# Editing an antibody Fv against a gamma-glutamylcyclotransferase family protein

The starting design was an antibody Fv set against a gamma-glutamylcyclotransferase family protein from Opitutaceae, which it contacted through all three VH CDRs, CDR-L1 and CDR-L2. All structures and binding outcomes here were computed, not measured.

Target: MTLPRHRHVHRLFVYGTLMRGESNHRLMAGHRFVTRARTLARYRLYNLGDYPGMVEDPVNPLSVEGEIWEVDAAGLAALDAFEGVAEALYARVPVPLAPPHADLAVDGYLYLRPVTGAADIGGRWR

Starting design: VH: QVQLVQSGAEVKKPGSSVKVSCKASGYTFTNYAINWVRQAPGQGLEWMGRVFIYNGVTDYAEKFKKRVTITADKSTSTAYMELSSLRSEDTAVYYCARELSKTIAFGYWGQGTLVTVSS VL: EIVLTQSPDFQSVTPKEKVTITCSANSAIKNFYWYQQKPDQSPKLWVHGASTLASGVPSRFSGSGSGTDFTLTINSLEAEDAATYYCHHHSNGTGTFGGGTKVEIK

This is the structural model for those sequences.
């Protein structure tokens, strides 16, 4: 049973420490896990010291593995604060997904700071 | 520059409570969790709990869950740890610590607050 | 409950020699850290992500391991490295520290 549309449910693609079994997963408590998913091949992950940053990579793009979650507006605001959106650490942007989830509209967090010197870890956090 | 400044040392009797403060500066207070860790004389580090400041969500170690309350005041950028029903084994240095961005590594620590519980 | 067991509890090591500290978990963990603490000081984050040195940590330190077994190594001990080292994990809103390893200059 899905929630009614007017409850303002937001779909969020997470690929790092918010995932099940990861260090900050507790911040997802009370939100609904939908499924595992992959992005289209447009991105790469970098290791930023215990957490990943997803960046666009037009030269050597990869699909990023992650999870789709449904959160309410208050949950989204708390996660945006955690992700430093107001400080431009990450931006929450639409993220295109690979089949079989290509029809789902989701947002994800794109890393906005330089990745010079950070380890390129491909398309999967751990 | 990030700073965590704790309240001063306290001497308490068994059965009473203590409330230690941790004033934060040099960053956006609401964006990070504050953790509390204690260390009895000559002993190791012991995690007590944490609060994510933005929404007040707390996690407590099972050992302390019935006696500890961790809170924050956004208007003063100050976190608090209150421990009730004090016993002599609660004599320790109590630290607040801030997590790094996006990780729960404790990158910034307060100076510590000695709480002595004596009869 | 995940328990971290550090070994050894104590080592006295000649300057310039290698120090090895181990930390073992009773089940697999993903979020692993090391802290250094000197007498009468607050702990300092030393290694995060099992192997990433914190800012200002000398390159003679290295961290390694995954799953249940983790190691902190000092490849050539300096006098300033005498301290107690703690391992730490945090998963799903709970965390624990190891019992600590005290390193002294012989």
């Amino acid at each position: 049973m899905t929630l009614p549309r007017h409850r303002h449910v937001h779909r969020l693609f997470v690929y790092g420490t918010l995932m099940r079994g990861e260090s900050n997963h507790r911040l997802m408590a009370g939100h609904r896990f939908v499924t595992r998913a992959r992005t289209l091949a447009r991105y790469r992950l970098y290791n930023l010291g215990d957490y990943p940053g997803m960046v666009e990579d037009p030269v050597n793009p990869l699909s990023v593995e992650g999870e789709i979650w449904e959160v309410d507006a208050a949950g989204l605001a708390a996660l945006d604060a955690f992700e430093g959106v107001a400080e431009a650490l990450y931006a929450r942007v639409p993220v295109p997904l690979a089949p079989p989830h290509a029809d789902l509209a989701v947002d994800g967090y794109l890393y906005l700071r330089p990745v010079t010197g950070a380890a390129d870890i491909g398309g999967r956090w751990r | 520059q990030v700073q965590l400044v704790q309240s001063g040392a306290e001497v308490k009797k068994p059965g009473s409570s203590v409330k230690v403060s941790c004033k934060a500066s040099g960053y956006t207070f609401t964006n990070y969790a504050i953790n509390w860790v204690r260390q009895a004389p000559g002993q190791g580090l012991e995690w007590m709990g944490r609060v994510f400041i933005y929404n007040g969500v707390t996690d407590y170690a099972e050992k302390f869950k019935k006696r500890v309350t961790i809170t924050a005041d956004k208007s003063t950028s100050t976190a608090y740890m209150e421990l009730s029903s004090l016993r002599s084994e609660d004599t320790a240095v109590y630290y607040c610590a801030r997590e790094l961005s996006k990780t729960i590594a404790f990158g910034y620590w307060g100076q510590g607050t000695l709480v002595t519980v004596s009869s | 409950e995940i328990v971290l067991t550090q070994s050894p509890d104590f080592q006295s090591v000649t300057p310039k020699e290698k120090v090895t500290i181990t930390c073992s978990a009773n089940s697999a963990i993903k979020n692993f850290y090391w802290y250094q603490q000197k007498p009468d000081q607050s702990p300092k984050l030393w290694v995060h992500g099992a192997s990433t040195l914190a800012s200002g940590v000398p390159s003679r330190f290295s961290g390694s391991g995954s799953g249940t077994d983790f190691t902190l190594t000092i490849n050539s001990l300096e006098a300033e490295d005498a301290a107690t080292y703690y391992c730490h994990h945090h998963s799903n809103g709970t965390g624990t520290f190891g019992g600590g390893t005290k390193v002294e200059i012989k």

Numbering is sequential along each chain. Binder residues are marked VH or VL, and unmarked residues belong to the target.

VH Phe52 and VH Tyr54 lay against target helices, while VH Lys102 reached among Tyr51, Phe82 and Tyr90 to pair with Glu83. VL contacted Glu22, Asp50 and Arg126. Each round was compared with the reference, the best design up to that point.

## Round 1: VH D59N

VH Asp59 formed a salt bridge with Arg26. Compared with the reference, the binder carrying D59N showed about the same predicted affinity. The neutral amide still rested against Arg26, suggesting that the charge added little.

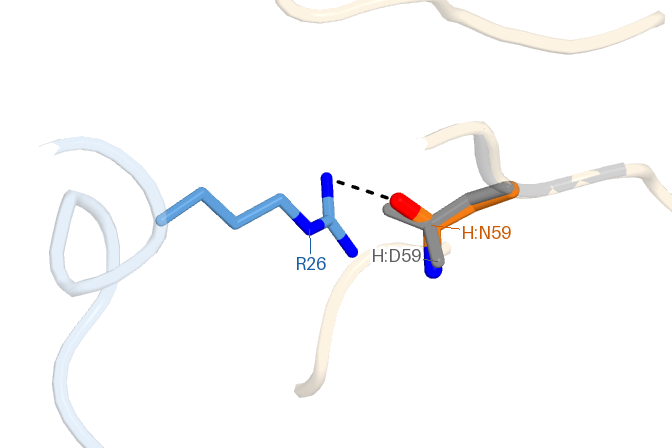
VH D59N beside Arg26, with the old side chain gray, the new one orange and target residues blue. Only one of the repeated predictions is pictured each time, with dashes for its possible hydrogen bonds; the discussion ignores those that don't recur across predictions.

## Round 2: VH Y54H and VH T103S

VH Tyr54 lay on Ala77, Ala78 and Ala81, and VH Thr103 grazed Asn24, Gly49 and Asp50. With both edits, modelled engagement was comparable to the reference. The histidine met Leu27 and Ala78 and the serine hydrogen-bonded to Asp50, apparently an even trade.

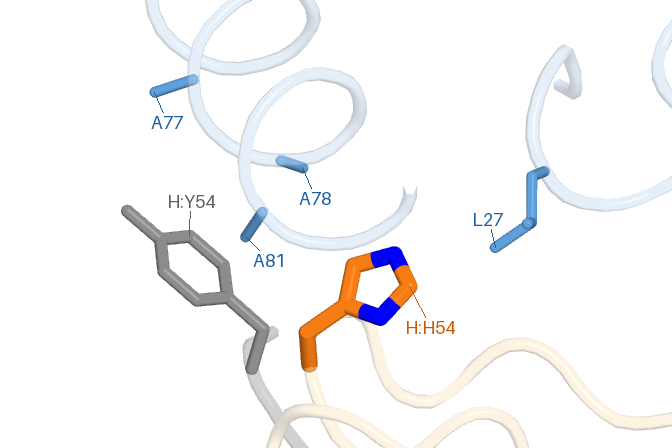
VH Y54H with Leu27, Ala77, Ala78 and Ala81.

## Round 3: VH T103L and VL K30H

VH Thr103 made only glancing contacts, while VL Lys30 paired with Glu22 and held Arg126. The edits reinforced the predicted interaction and were carried forward.

The leucine brushed Phe82, and the histidine contacted Ser23 and Arg126. The pose shifted, loosening CDR-H3 from Ser23 and Asn24 but adding hydrogen bonds from VH Tyr54 to Leu27 and His31, and from VH Ser101 to Ala81. This reseating may explain the gain, which could not be assigned to either edit.

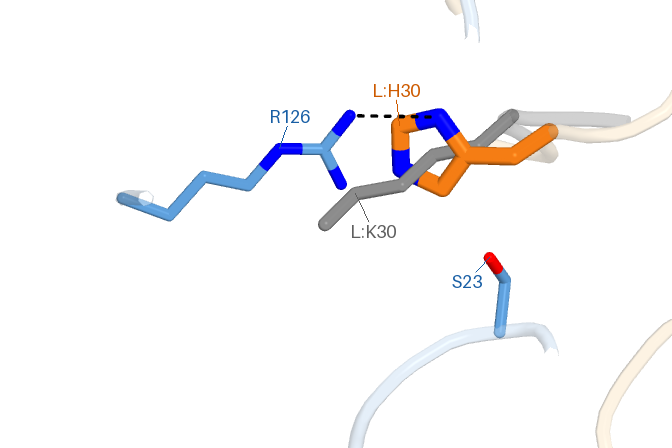
VL K30H with Ser23 and Arg126.

## Round 4: VH K102P and VL G93F

VH Lys102 sat among Tyr51, Phe82, Leu89 and Tyr90, with a salt bridge to Glu83 and a backbone hydrogen bond to Phe82. VL Gly93 skimmed Arg26. Following the edits, the target was predicted to be bound far worse.

No reliable pose emerged. Proline lacks both lysine's charge and a backbone NH, making it a plausible cause, though the added phenylalanine may have contributed.

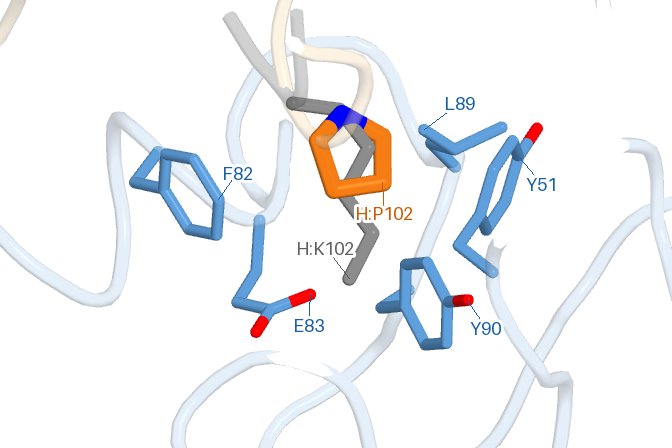
VH K102P with Tyr51, Phe82, Glu83, Leu89 and Tyr90.

## Round 5: VH F52S and VL G93A

VH Phe52 leaned on Arg26 and Leu27, and VL Gly93 lay at the edge of Arg26. The edited binder underperformed the reference by a wide predicted margin. It could not be placed with confidence, so the cause stayed open: lost aromatic packing, lost glycine flexibility or both.

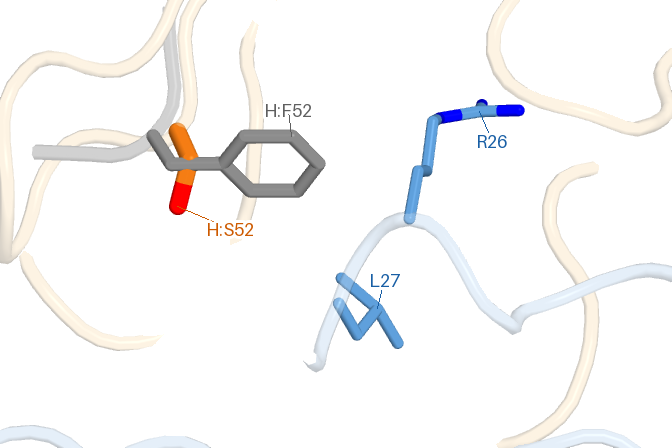
VH F52S with Arg26 and Leu27.

## Round 6: VH S101N

VH Ser101 hydrogen-bonded to the Ala81 backbone. Compared with the reference, the binder carrying S101N showed a large gain in predicted affinity, and the edit was kept.

The asparagine packed against Gly84 and hydrogen-bonded to Glu87, probably because its longer amide could reach that loop. The pose moved again, bringing VH Asn31 onto Ala77 and Ala78 and switching the hydrogen bonding of VH Tyr54 to Asp72.

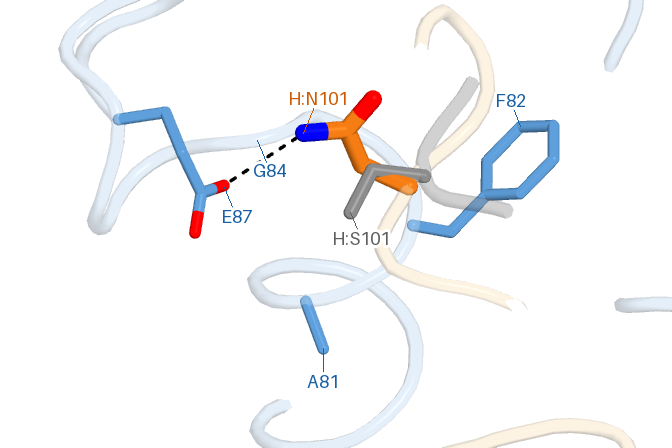
VH S101N with Ala81, Phe82, Gly84 and Glu87.

## Round 7: VH A105P and VL H30K

VH Ala105 had no lasting target contact, and VL His30 now rested on Gly49. The edits improved modelled engagement, and both entered the reference.

The restored lysine also rested on Gly49, and the proline stayed off the target. Nearby, VH Leu100 gained contact with Glu87 and VH Lys102 hydrogen-bonded to Tyr90. Proline may have stiffened CDR-H3 helpfully, but it was not tested alone.

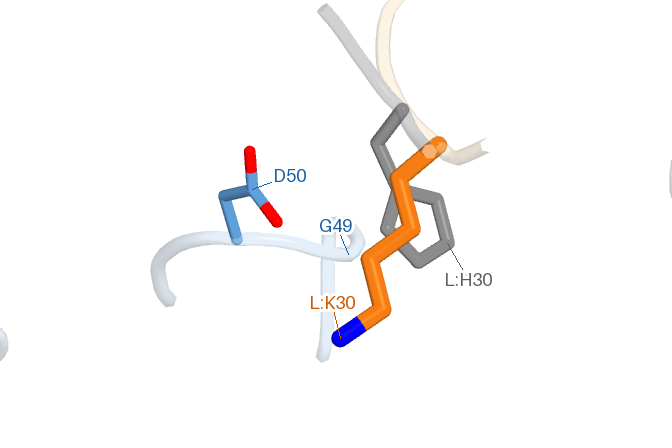
VL H30K with Gly49 and Asp50.

## Round 8: VH N101G

VH Asn101 engaged Gly84 and Glu87. Replacing it with glycine undermined the predicted interaction. Glycine only grazed Ala81 and Phe82, VH Leu100 left Glu87, and VH Lys102 lost its Glu83 packing and Tyr90 hydrogen bond. The asparagine therefore seemed to position its neighbours too.

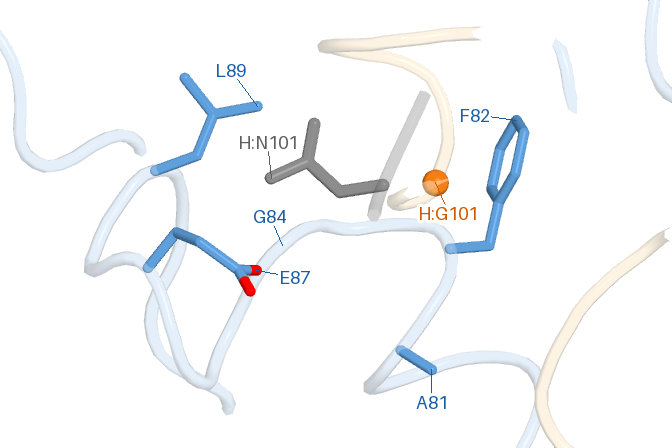
VH N101G with Ala81, Phe82, Gly84 and Glu87.

## Round 9: VH Y32L and VH Y54N

VH Tyr32 touched Ala81, while VH Tyr54 covered His31, Ala74, Gly75 and Ala78 and bonded to Asp72. After the edits, the target was expected to be bound worse than by the reference.

The leucine retained Ala81, but the asparagine kept only Ala78, and VH Lys102 lost its Tyr90 bond. A small polar residue probably covered the alanine-rich helix poorly, although either edit could have been responsible.

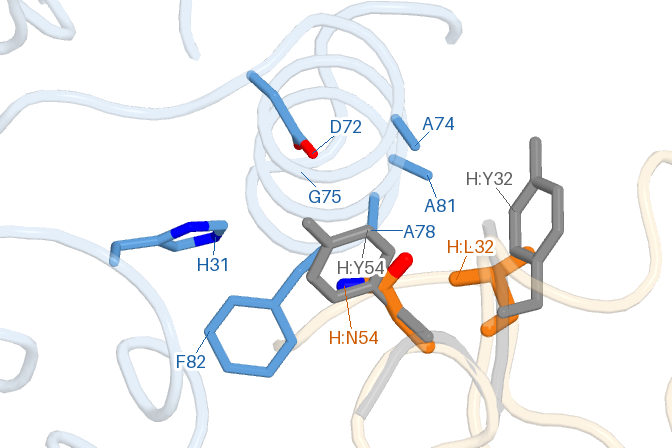
VH Y54N and VH Y32L with His31, Asp72, Ala74, Ala78 and Ala81.

## Round 10: VH N31V and VH Y54K

VH Asn31 lay on Ala77 and Ala78, along the helix that VH Tyr54 covered. The binder bearing both edits underperformed the reference in the predictions. Valine kept only Ala77 and lysine only Ala74, again suggesting a cost from thinner helix coverage without isolating either edit.

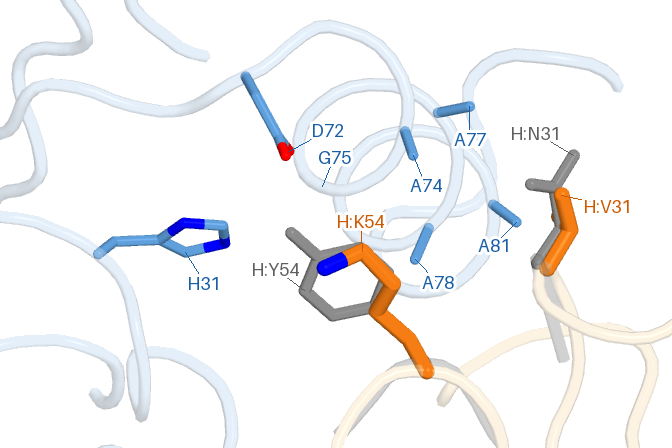
VH Y54K and VH N31V with Asp72, Ala74, Ala77 and Ala78.

## Round 11: VH L103R and VL G93Y

VH Leu103 touched Leu89, and VL Gly93 no longer had a steady partner. Compared with the reference, predicted affinity was essentially unchanged. The arginine kept Leu89 but approached the like-charged Arg113, while the tyrosine reached Asn24 and Phe82. Repulsion and new packing may have cancelled.

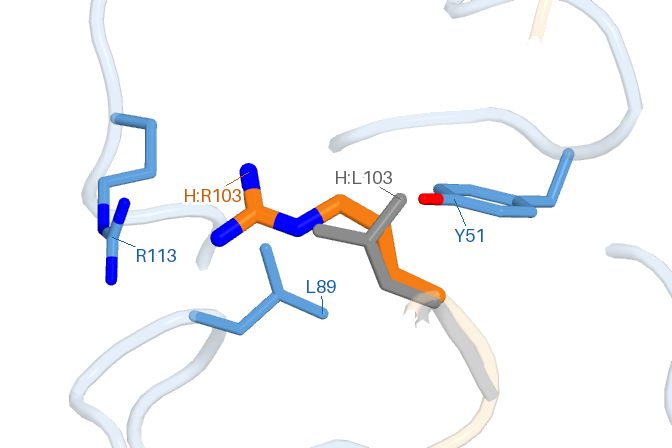
VH L103R with Tyr51, Leu89 and Arg113.

## Round 12: VH Y54L and VL K30L

VH Tyr54 spanned His31, Asp72 and the alanine-rich helix, and VL Lys30 touched Gly49. With leucine at both sites, modelled engagement was comparable to the reference.

VL Leu30 kept Gly49. VH Leu54 touched only Ala74, and VH Asn55 lost its hydrogen bond to the Ala29 backbone. The contacts did not explain why these losses were tolerated.

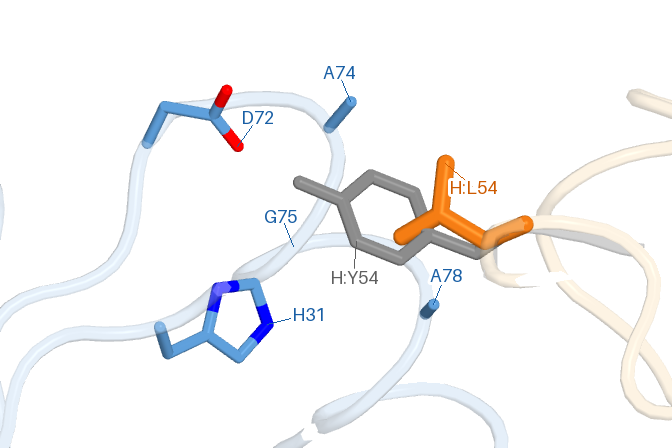
VH Y54L with His31, Asp72, Ala74, Gly75 and Ala78.

## Round 13: VH N31D and VL K30R

VH Asn31 contacted Ala77 and Ala78, and VL Lys30 contacted Gly49. The edits left the predicted interaction undisturbed. Aspartate kept Ala77 and arginine kept Gly49, neither finding a charged partner, which may be why little changed.

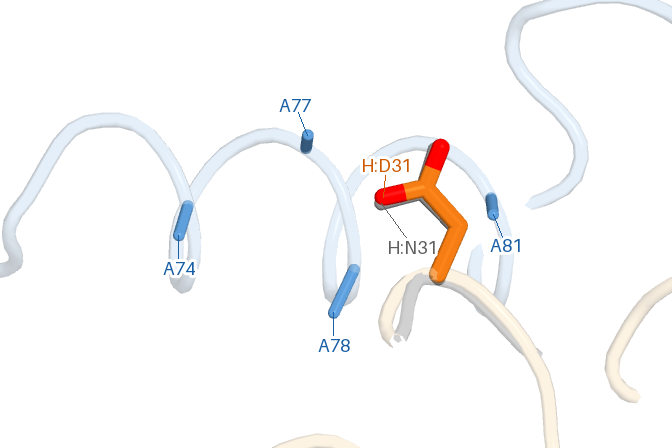
VH N31D with Ala74, Ala77, Ala78 and Ala81.

## Round 14: VH D59G

VH Asp59 still paired with Arg26. Following D59G, the target was predicted to be bound about as well as by the reference. Glycine made no stable contact, so the salt bridge appeared dispensable, as in round 1.

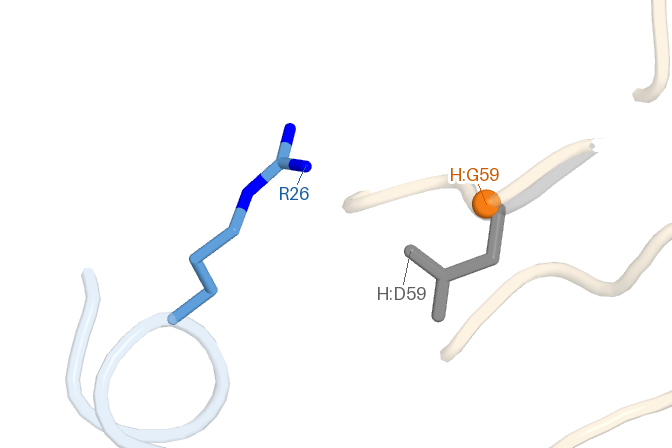
VH D59G with Arg26.

## Round 15: VH F52S

VH Phe52 now leaned only on Leu27. The binder bearing F52S was predicted to perform like the reference. Serine scarcely reached Leu27, and VH Lys102 lost its Tyr90 bond, so neither contact seemed essential. The drop in round 5 may have depended on VL G93A or on the earlier pose.

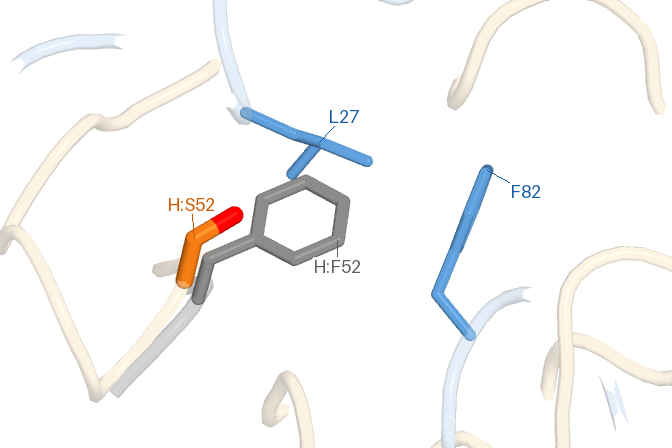
VH F52S with Leu27 and Phe82.

## Round 16: VL S91Q

VL Ser91 hydrogen-bonded to Asp50. Against the reference, S91Q produced no appreciable change in computed affinity. Glutamine lay against Asp50 without that bond, perhaps tolerated because VL Asn31 also bonded there.

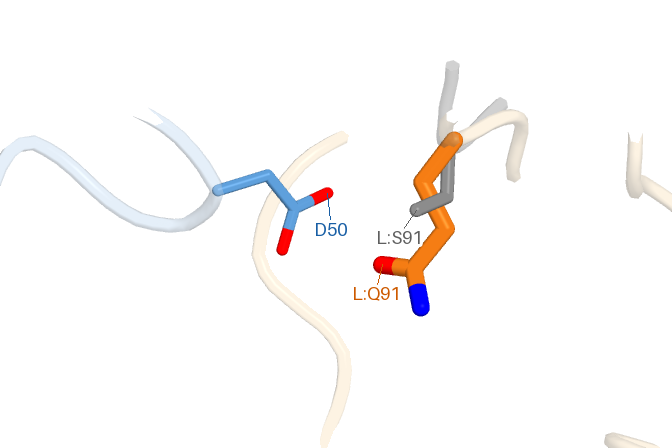
VL S91Q with Asp50.

## Round 17: VH Y54M and VL N31S

VH Tyr54 covered the helix and bonded to Asp72, while VL Asn31 bonded to Asp50. Modelled engagement after the edits was comparable to the reference. Methionine lay on Ala74 and Ala78 and serine preserved the Asp50 bond, so each plausibly kept enough of its predecessor's role.

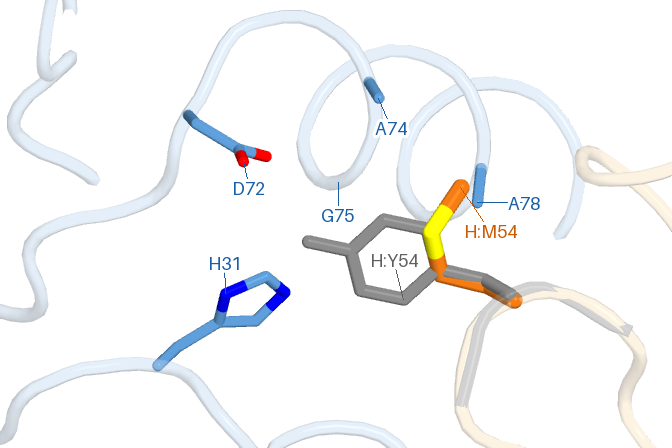
VH Y54M with His31, Asp72, Ala74, Gly75 and Ala78.

## The resulting design

The best design was the reference set in round 7, carrying VH S101N, T103L and A105P, with VL back at its starting sequence. It was predicted to bind far better than the start, with a confidently modelled interface.

Final design: VH: QVQLVQSGAEVKKPGSSVKVSCKASGYTFTNYAINWVRQAPGQGLEWMGRVFIYNGVTDYAEKFKKRVTITADKSTSTAYMELSSLRSEDTAVYYCARELNKLIPFGYWGQGTLVTVSS VL: EIVLTQSPDFQSVTPKEKVTITCSANSAIKNFYWYQQKPDQSPKLWVHGASTLASGVPSRFSGSGSGTDFTLTINSLEAEDAATYYCHHHSNGTGTFGGGTKVEIK

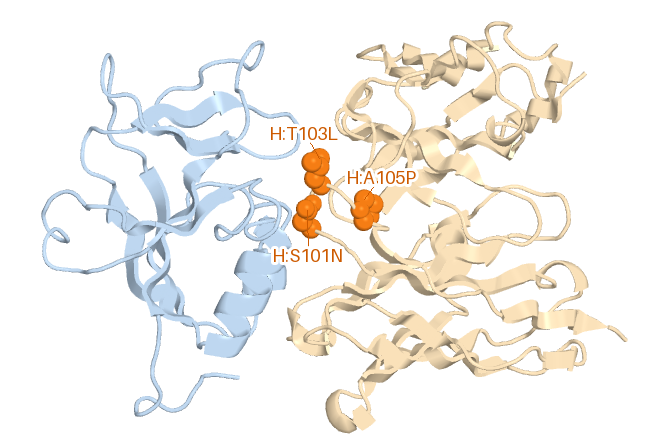
The final complex, with the target pale blue, the binder pale orange and side chains that differ from the start as orange spheres.

## What this target wants from a binder

The predictions favored an interface centred on CDR-H3. The clearest preference was at VH 101, where asparagine reached Gly84 and Glu87 and beat both serine and glycine. Lysine at VH 102 appeared to suit the aromatic site around Glu83. Leucine at VH 103 and proline at VH 105 accompanied gains, though only in paired edits.

At VH 54, designs with tyrosine, leucine or methionine against the alanine-rich helix fared alike, suggesting a preference for a sizeable, largely nonpolar side chain. VH 52 and 59 and VL 30, 31 and 91 tolerated the edits tried in the final pose.

The predictions argued against glycine at VH 101 and, on the less certain evidence of paired edits, against proline at VH 102 and asparagine or lysine at VH 54.